# Designing a minibinder against a bacterial response regulator receiver protein

The target is a bacterial response regulator receiver protein.

Target sequence: MLAQNRDDLFAVLRHLKLLLVEDDELIRDSLALFFANEGCRLEVQASAEDGLQLVRVREFDVVITDFRLPGMSGLEFLRILQEMQPEAQKILLTAYMNEEVLAEAFRLGVHEFIEKPIATEDIEEALARLIRRRSPTRPTLPGGV

Starting binder: MEEEEELKQYLMLLFFLFNQIGRSPGPEISDDIIRTVERLQDAWNNGEFEKISKEDVREFLQELIDMFAEYLRERQQ

Modelled complex:
């Protein structure tokens, strides 16, 4: 029922591999605690370069990155990720929601955007939308797909 | 301002973590922590961000992070 949509969301997320790239330690640690409290596995990296090293050896279902990172930008990171793991769902965190950022993100197949300051309900809603799109019909009985 | 945006981000995370700590059996929360959060919440509700030190909020947020992380580790025991 609708009152259990949050429980249903995290039941699915507990089986997914999640990556966060965020250079602010307090944001990174707070979000890591948010997911840990829900029993989810969130890998965290402080830079896009470190994130790419991990992507080379592990597959991720959802990747969340800050737009502004020192060194390689979040958009550059997502561009390379799209070539390496095209099935990964992408969430961009940004303080800037201007047309140029949005247009480039859309060309890279970014699926969700969250404007800073980050509220946890925005993260939950973005993840819920991604999960509904991912494969809602595949597990149906014969001929449902 | 960019500084005010960062302050708002840290305040939102602080309020989130404080609410998580208090939602179920959790760590004991001192009266000093409760009063500090209430003061920050009042300032947020009134738009009085110029009266809040970003550095003080960062330090307090780190304290809440450490408290909650310790609590979660103990529950895994």
């Amino acid at each position: 029922m609708l009152a259990q949509n949050r429980d249903d969301l995290f039941a699915v997320l507990r089986h997914l591999k999640l990556l966060l790239v965020e250079d602010d330690e307090l944001i990174r640690d707070s979000l890591a605690l948010f997911f840990a409290n829900e029993g989810c596995r969130l890998e965290v990296q402080a830079s896009a370069e470190d994130g790419l090293q991990l992507v080379r050896v592990r597959e991720f279902d959802v990747v969340i990155t800050d737009f502004r990172l020192p060194g390689m930008s979040g958009l550059e990171f997502l561009r390379i990720l799209q070539e390496m793991q095209p099935e990964a769902q992408k969430i961009l965190l940004t303080a800037y929601m201007n047309e140029e950022v949005l247009a480039e993100a859309f060309r890279l197949g970014v699926h969700e955007f969250i404007e800073k300051p980050i509220a946890t309900e925005d993260i939950e809603e973005a993840l819920a939308r991604l999960i509904r799109r991912r494969s809602p019909t595949r597990p149906t009985l014969p001929g449902g797909v | 301002m960019e500084e005010e945006e960062e302050l708002k981000q840290y305040l939102m995370l602080l309020f989130f973590l404080f609410n998580q700590i208090g939602r179920s059996p959790g760590p004991e929360i001192s009266d000093d922590i409760i009063r500090t959060v209430e003061r920050l919440q009042d300032a947020w509700n009134n738009g009085e961000f110029e009266k809040i030190s970003k550095e003080d909020v960062r330090e307090f947020l780190q304290e809440l992070i450490d408290m909650f992380a310790e609590y979660l580790r103990e529950r895994q025991q």

All structures described here, and every gain, loss or tie, come from computation rather than measurement.

## L13H/F68L

What does L13H in the binder's first helix do alongside F68L in its third?

Result: The pair is predicted to destabilize the complex severely. In the starting design, our baseline, L13 rests against target I27 and S30, and F68 against target L33 and N37. The variant cannot be placed reliably. A polar histidine may suit the surface by I27 poorly, though either substitution could be responsible.

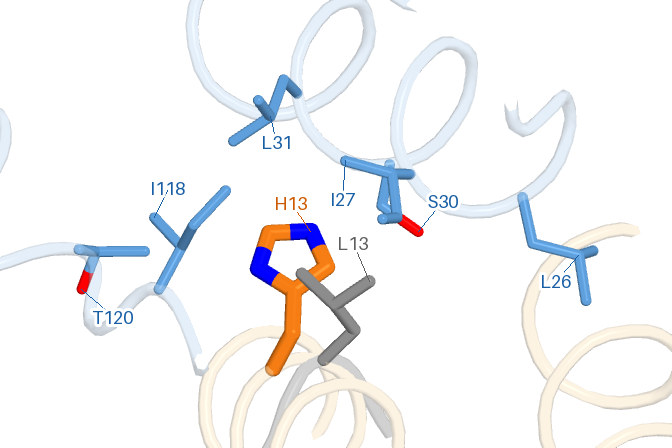
L13H laid onto the baseline's pose near target I27 and S30, with the old side chain gray, the new one orange and target residues blue. Here and below, any dashes link polar atoms that lie close in one sampled model; only those that persist from model to model count as bonds in the text.

## F16Q/I65W

How does the binder fare with F16Q in helix 1 and I65W in helix 3?

Result: It underperforms badly in silico, with no dependable binding geometry. F16 had met target F34 and T120, while I65 lay across target L26, D29 and L33. Glutamine plausibly gives up nonpolar contact, and tryptophan may be too bulky.

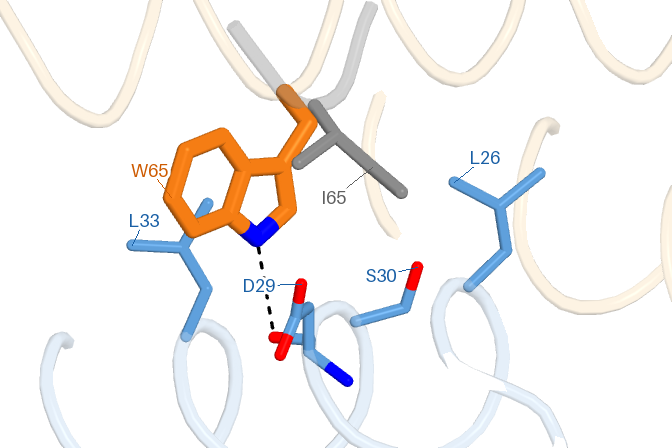
I65W near target L26, D29, S30 and L33.

## Y10F/F68S

What follows from removing a hydroxyl with Y10F and a ring with F68S?

Result: Expected affinity falls sharply, and the binder's position becomes uncertain. Y10 touches target L26 and hydrogen-bonds to target D24, a bond phenylalanine's side chain cannot make. Serine also has little of F68's reach toward target L33. Either loss could matter.

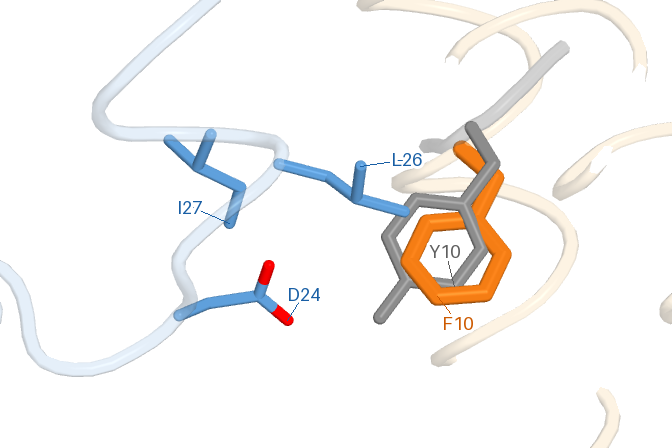
Y10F beside target D24, L26 and I27.

## E5D/I65L

What is the effect of two conservative substitutions, E5D and I65L?

Result: They are expected to hurt considerably. Binder position 5 only grazes the target with either residue. L65 keeps target D29 and L33 but trades target L26 for S30, and binder L17 loses target L33. Isoleucine's branching may fit better here, although these modest shifts do not fully explain so large a drop.

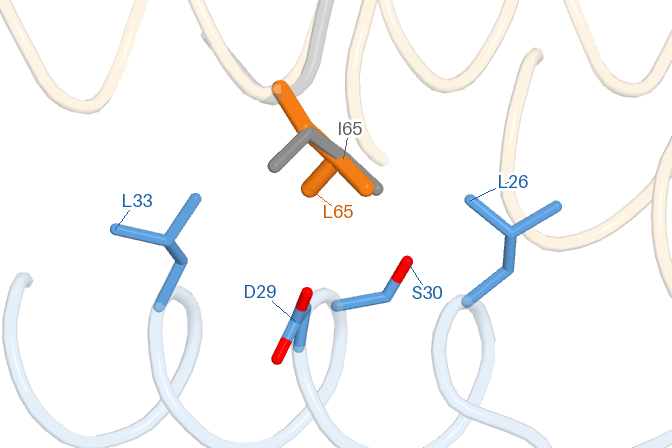
I65L among target L26, D29, S30 and L33.

## L61Y/I65L

What if I65L is paired with L61Y, one helical turn away?

Result: Predicted affinity again drops steeply. Binder L61 and I65 both lean on target L26 in the baseline, and the variant has no trustworthy placement. Two poor outcomes now cast suspicion on I65L, but tyrosine's bulk could also contribute.

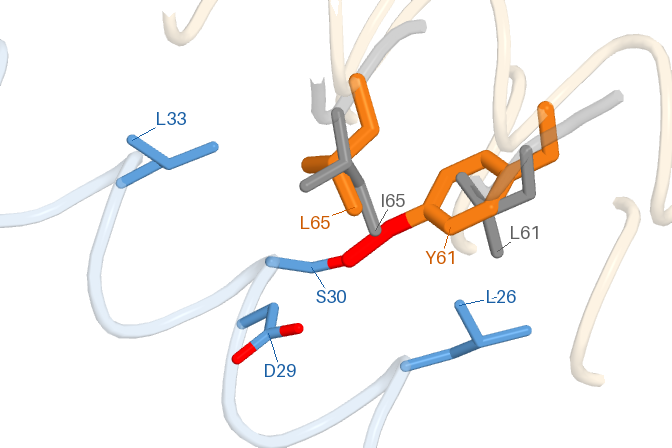
L61Y and I65L near target L26, D29, S30 and L33.

## F16M/G26D

How do F16M in helix 1 and G26D in the following loop affect the design?

Result: Together they are expected to enhance affinity. M16 retains target F34 and T120 and adds target S30, perhaps because a flexible nonpolar chain follows this surface better than a rigid ring. Binder K8 gains target P117, while binder Q20 exchanges its hydrogen bond to target N37 for close contact with F34 and N37. Binder position 26 makes no lasting contact either way, though an indirect effect remains possible. Both substitutions enter the baseline.

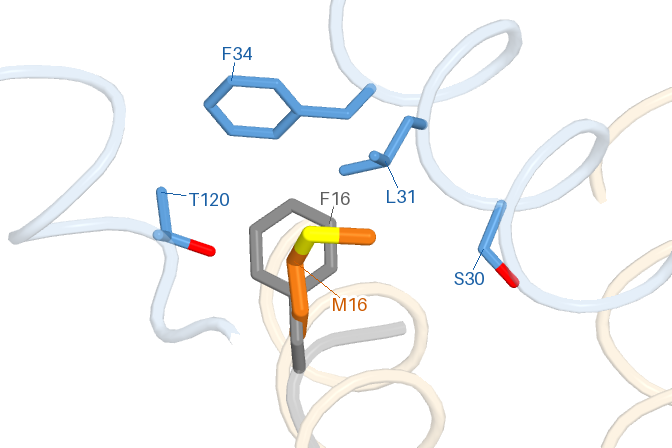
F16M beside target S30, L31, F34 and T120.

## Q9K/L61M

What happens with a charge from Q9K and a more flexible chain from L61M?

Result: The complex is predicted to be strongly destabilized, with no clear pose. Q9 nestles against target I27, P117 and I118 and hydrogen-bonds to the I118 backbone. Lysine may be a poor stand-in for that neutral amide, and methionine could alter L61's fit against target L26.

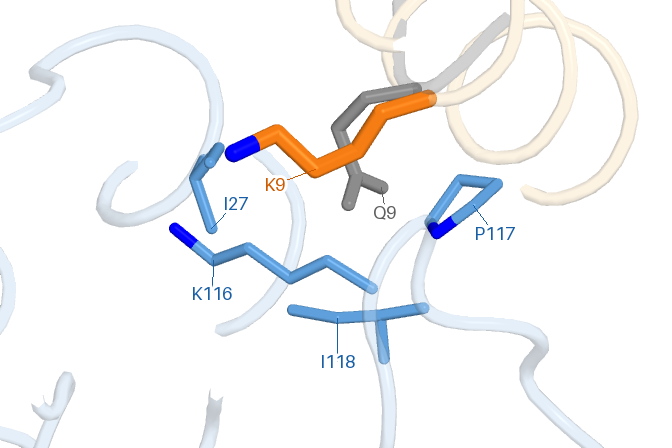
Q9K laid onto the baseline's pose near target I27, K116, P117 and I118.

## E5Q/Q76E

What comes of E5Q and Q76E, at opposite ends of the binder?

Result: Predicted affinity is essentially unchanged, so the baseline stays. E5 only brushes target P117, whereas Q5 hydrogen-bonds to the backbone of target A95. Position 76 has no persistent partner in either form. A new hydrogen bond at the edge of an interface need not bring a net gain.

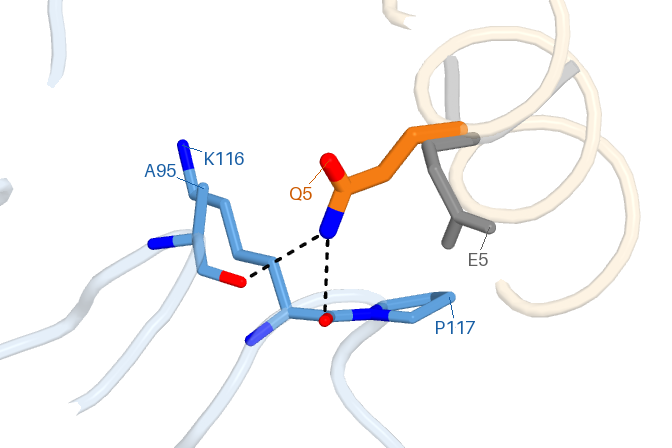
E5Q near target A95, K116 and P117.

## Q9N/Q20D

How does helix 1 respond when Q9N and Q20D shorten two glutamines?

Result: This design underperforms in silico. N9 keeps target P117 and the bond to the I118 backbone, but no longer fits closely against I27 or I118. D20 only skims target F34 and N37, losing Q20's hydrogen bond to the F34 backbone. Reduced reach at position 9 or the new charge at 20 could explain the decline.

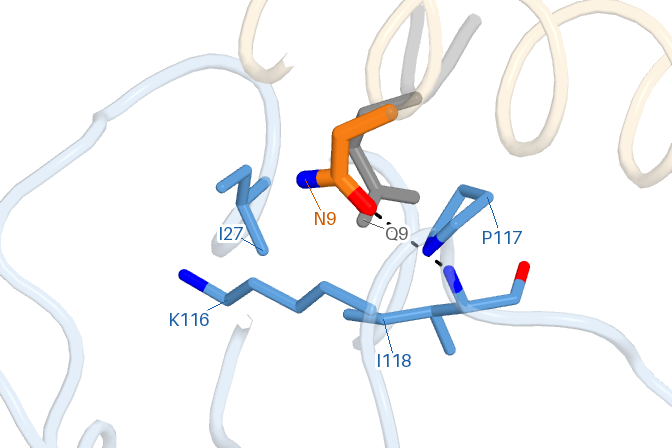
Q9N near target I27, K116, P117 and I118.

## E5D/L17A

What does trimming helix 1 with E5D and L17A do?

Result: A large reduction in affinity is predicted, and the binder finds no convincing position. E5 is marginal, while L17 sits against target S30, so losing leucine's bulk is a plausible cause. However, E5D has now appeared in two much weaker predictions and cannot be cleared.

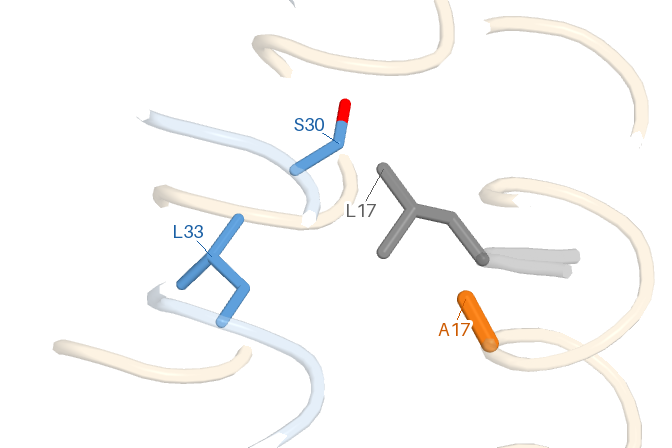
L17A laid onto the baseline's pose near target S30 and L33.

## Q20F/R75Y

What about introducing aromatic rings with Q20F and R75Y?

Result: They are expected neither to help nor to hurt, and are not kept. F20 still meets target F34 and N37, without glutamine's hydrogen bond, while binder L17 loses target S30. Position 75 stays uninvolved. The bond from position 20 therefore looks dispensable.

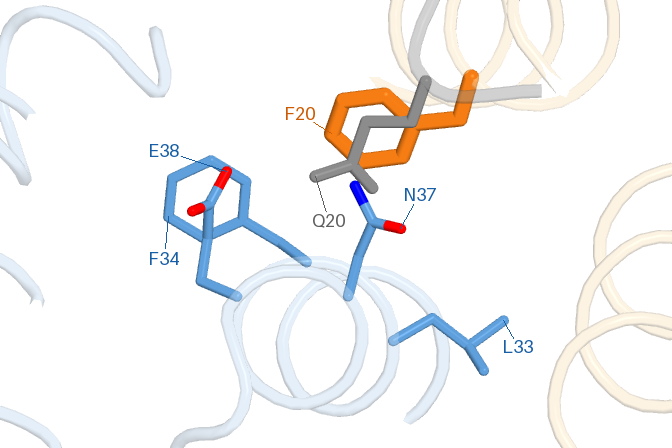
Q20F beside target L33, F34, N37 and E38.

## M16E/R58W

How do M16E in helix 1 and R58W in helix 3 compare with the baseline?

Result: They fall far behind in silico, leaving the pose unresolved. Glutamate puts a charge where M16 touches target S30, F34 and T120, and tryptophan replaces R58 against target L26. Together with the earlier F16Q design, this suggests that position 16 needs a nonpolar residue, though both tests included a new tryptophan.

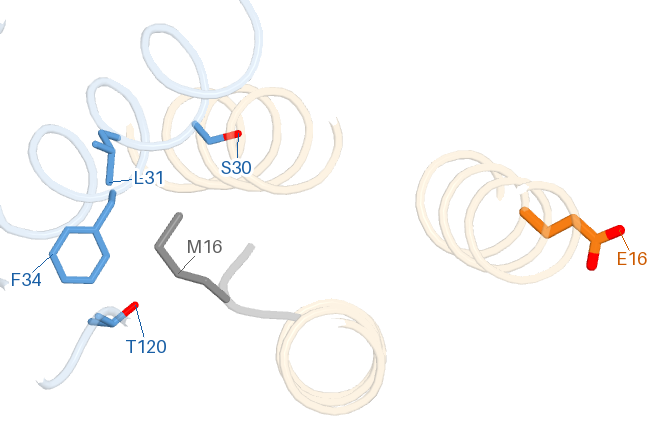
M16E laid onto the baseline's pose near target S30, L31, F34 and T120.

## R23Y/F68L

What happens when R23Y, at the end of helix 1, accompanies F68L?

Result: The combination is expected to reduce affinity. Tyrosine removes a positive charge near target R6, which might seem useful, but finds no regular partner. L68 holds target L33 and loses N37. These contacts do not settle which substitution is costly.

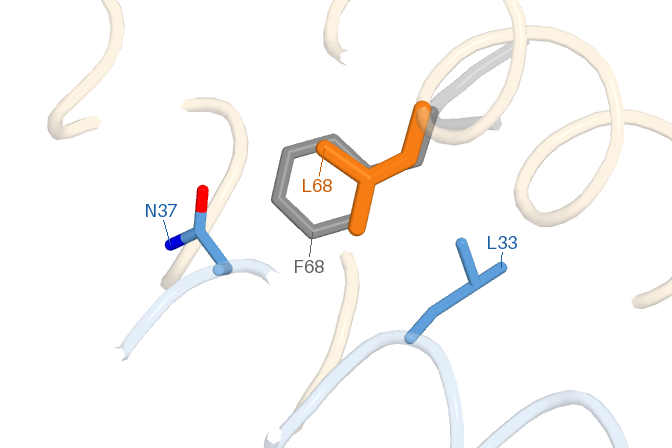
F68L beside target L33 and N37.

## M12L/Q20A

How does the binder fare with M12L and Q20A, both in helix 1?

Result: The pair is predicted to stabilize the complex and joins the baseline. L12 keeps target P117 and A119 but gives up M12's contact with I118. A20 merely brushes target N37, shedding glutamine's bond and contact with F34. The contacts alone do not explain the gain. Alanine's preference for helices or leucine's lower flexibility might contribute.

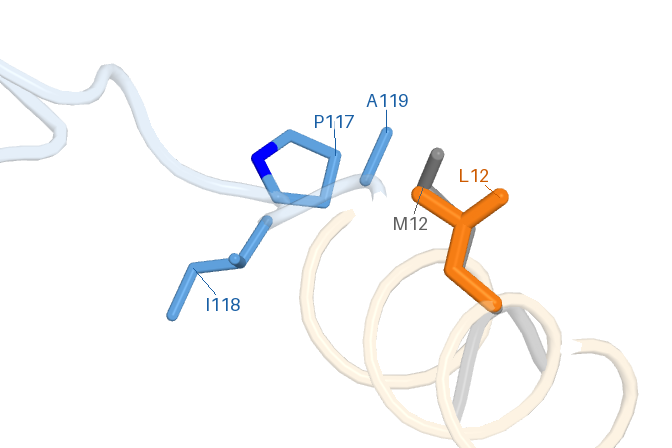
M12L against target P117, I118 and A119.

## R58K/F68L

What does F68L do on this baseline when combined with R58K?

Result: The design ties in silico and is not carried forward. K58 preserves the contact with target L26, and this time L68 reaches both target L33 and N37. The backbone of binder A20 gains a hydrogen bond to target N37, and binder L72 meets target A36. Leucine can evidently serve at 68, so its earlier partners, L13H and R23Y, become more suspect, although the baseline has also changed.

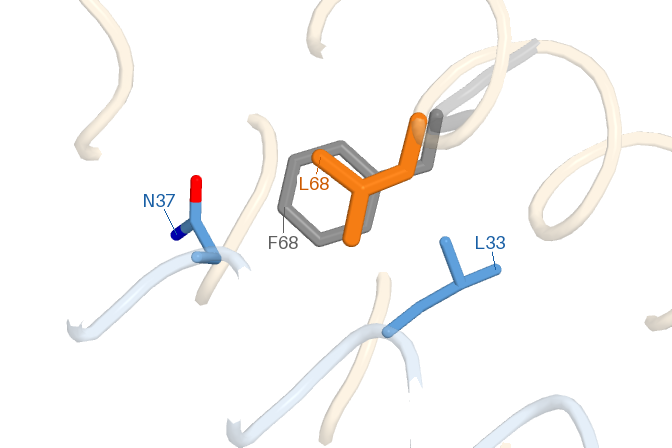
F68L near target L33 and N37.

## E4L/F68Y

What is the effect of E4L near the N-terminus together with F68Y?

Result: These substitutions are expected to hurt. Position 4 stays out of the interface. Y68 hydrogen-bonds to target N37 but loses L33, and binder M16 loses target T120. The new polar bond may not repay the lost packing, although E4L could act indirectly.

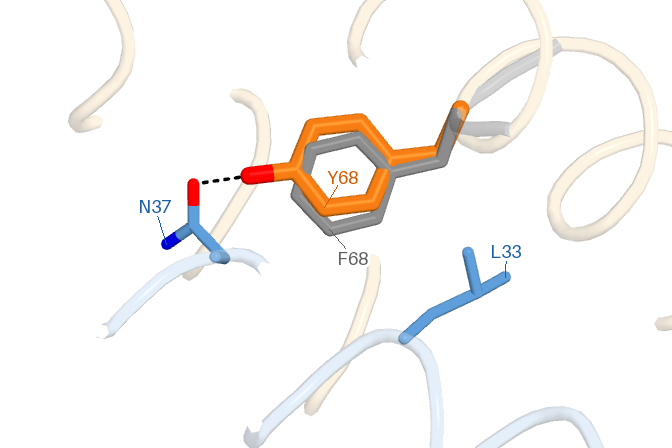
F68Y beside target L33 and N37.

## L13A/S24A

What follows from L13A in helix 1 and S24A in the adjoining loop?

Result: Predicted affinity declines. A13 hardly reaches target I27 and S30, and A24 loses serine's hydrogen bond to target N37. Elsewhere, binder Y10, L12 and Q62 gain contact with target I27, I118 and L26, respectively, but apparently not enough to compensate.

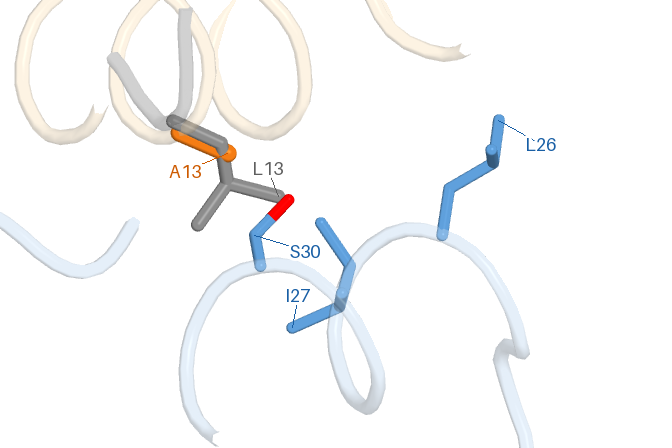
L13A near target L26, I27 and S30.

## The best design

The best design carries M12L/F16M/Q20A/G26D. It far outperforms the starting binder in silico, and its interface is predicted with confidence.

Final binder: MEEEEELKQYLLLLFMLFNAIGRSPDPEISDDIIRTVERLQDAWNNGEFEKISKEDVREFLQELIDMFAEYLRERQQ

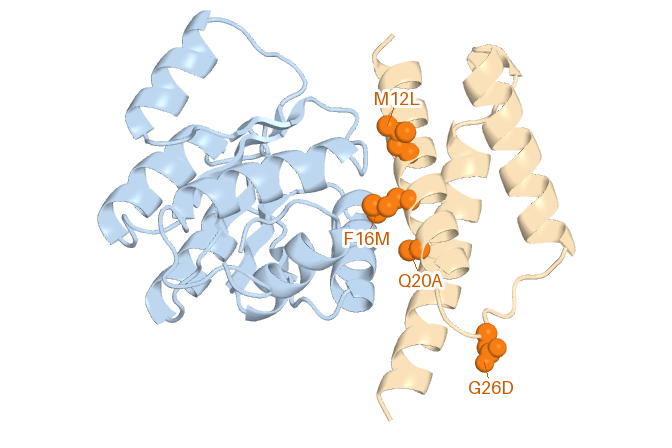
The final complex, with the target pale blue, the binder pale orange and the side chains that differ from the start as orange spheres.

## What this target wants

The predictions favor a largely nonpolar face built from binder helices 1 and 3, with a few well-placed polar groups. Since substitutions came in pairs, each preference is an inference.

On helix 1, they favor glutamine at 9, long enough to reach target I27 while bonding to the I118 backbone, and tyrosine at 10 to bond with target D24. Leucine suits 12, against target P117 and A119, as well as 13 and 17 around target S30. Methionine at 16 spans target S30, L31, F34 and T120, and alanine suffices at 20. Binder R23 is worth keeping, since it forms a salt bridge with target E38 in the final model despite nearby target R6. So is binder S24, which bonds to target N37.

On helix 3, the predictions favor arginine or lysine at 58 and leucine at 61 against target L26, and isoleucine at 65 against target D29 and L33. Phenylalanine, or in some settings leucine, suits 68, covering target L33 and N37.

They disfavor polar or charged replacements at 13 and 16, shrinking 9, 13 or 17, lysine at 9, aspartate at 5 or 20, large rings at 58, 61 or 65, leucine at 65, and serine or tyrosine at 68. An extra hydrogen bond is no reason in itself to expect higher affinity, especially when it costs nonpolar contact.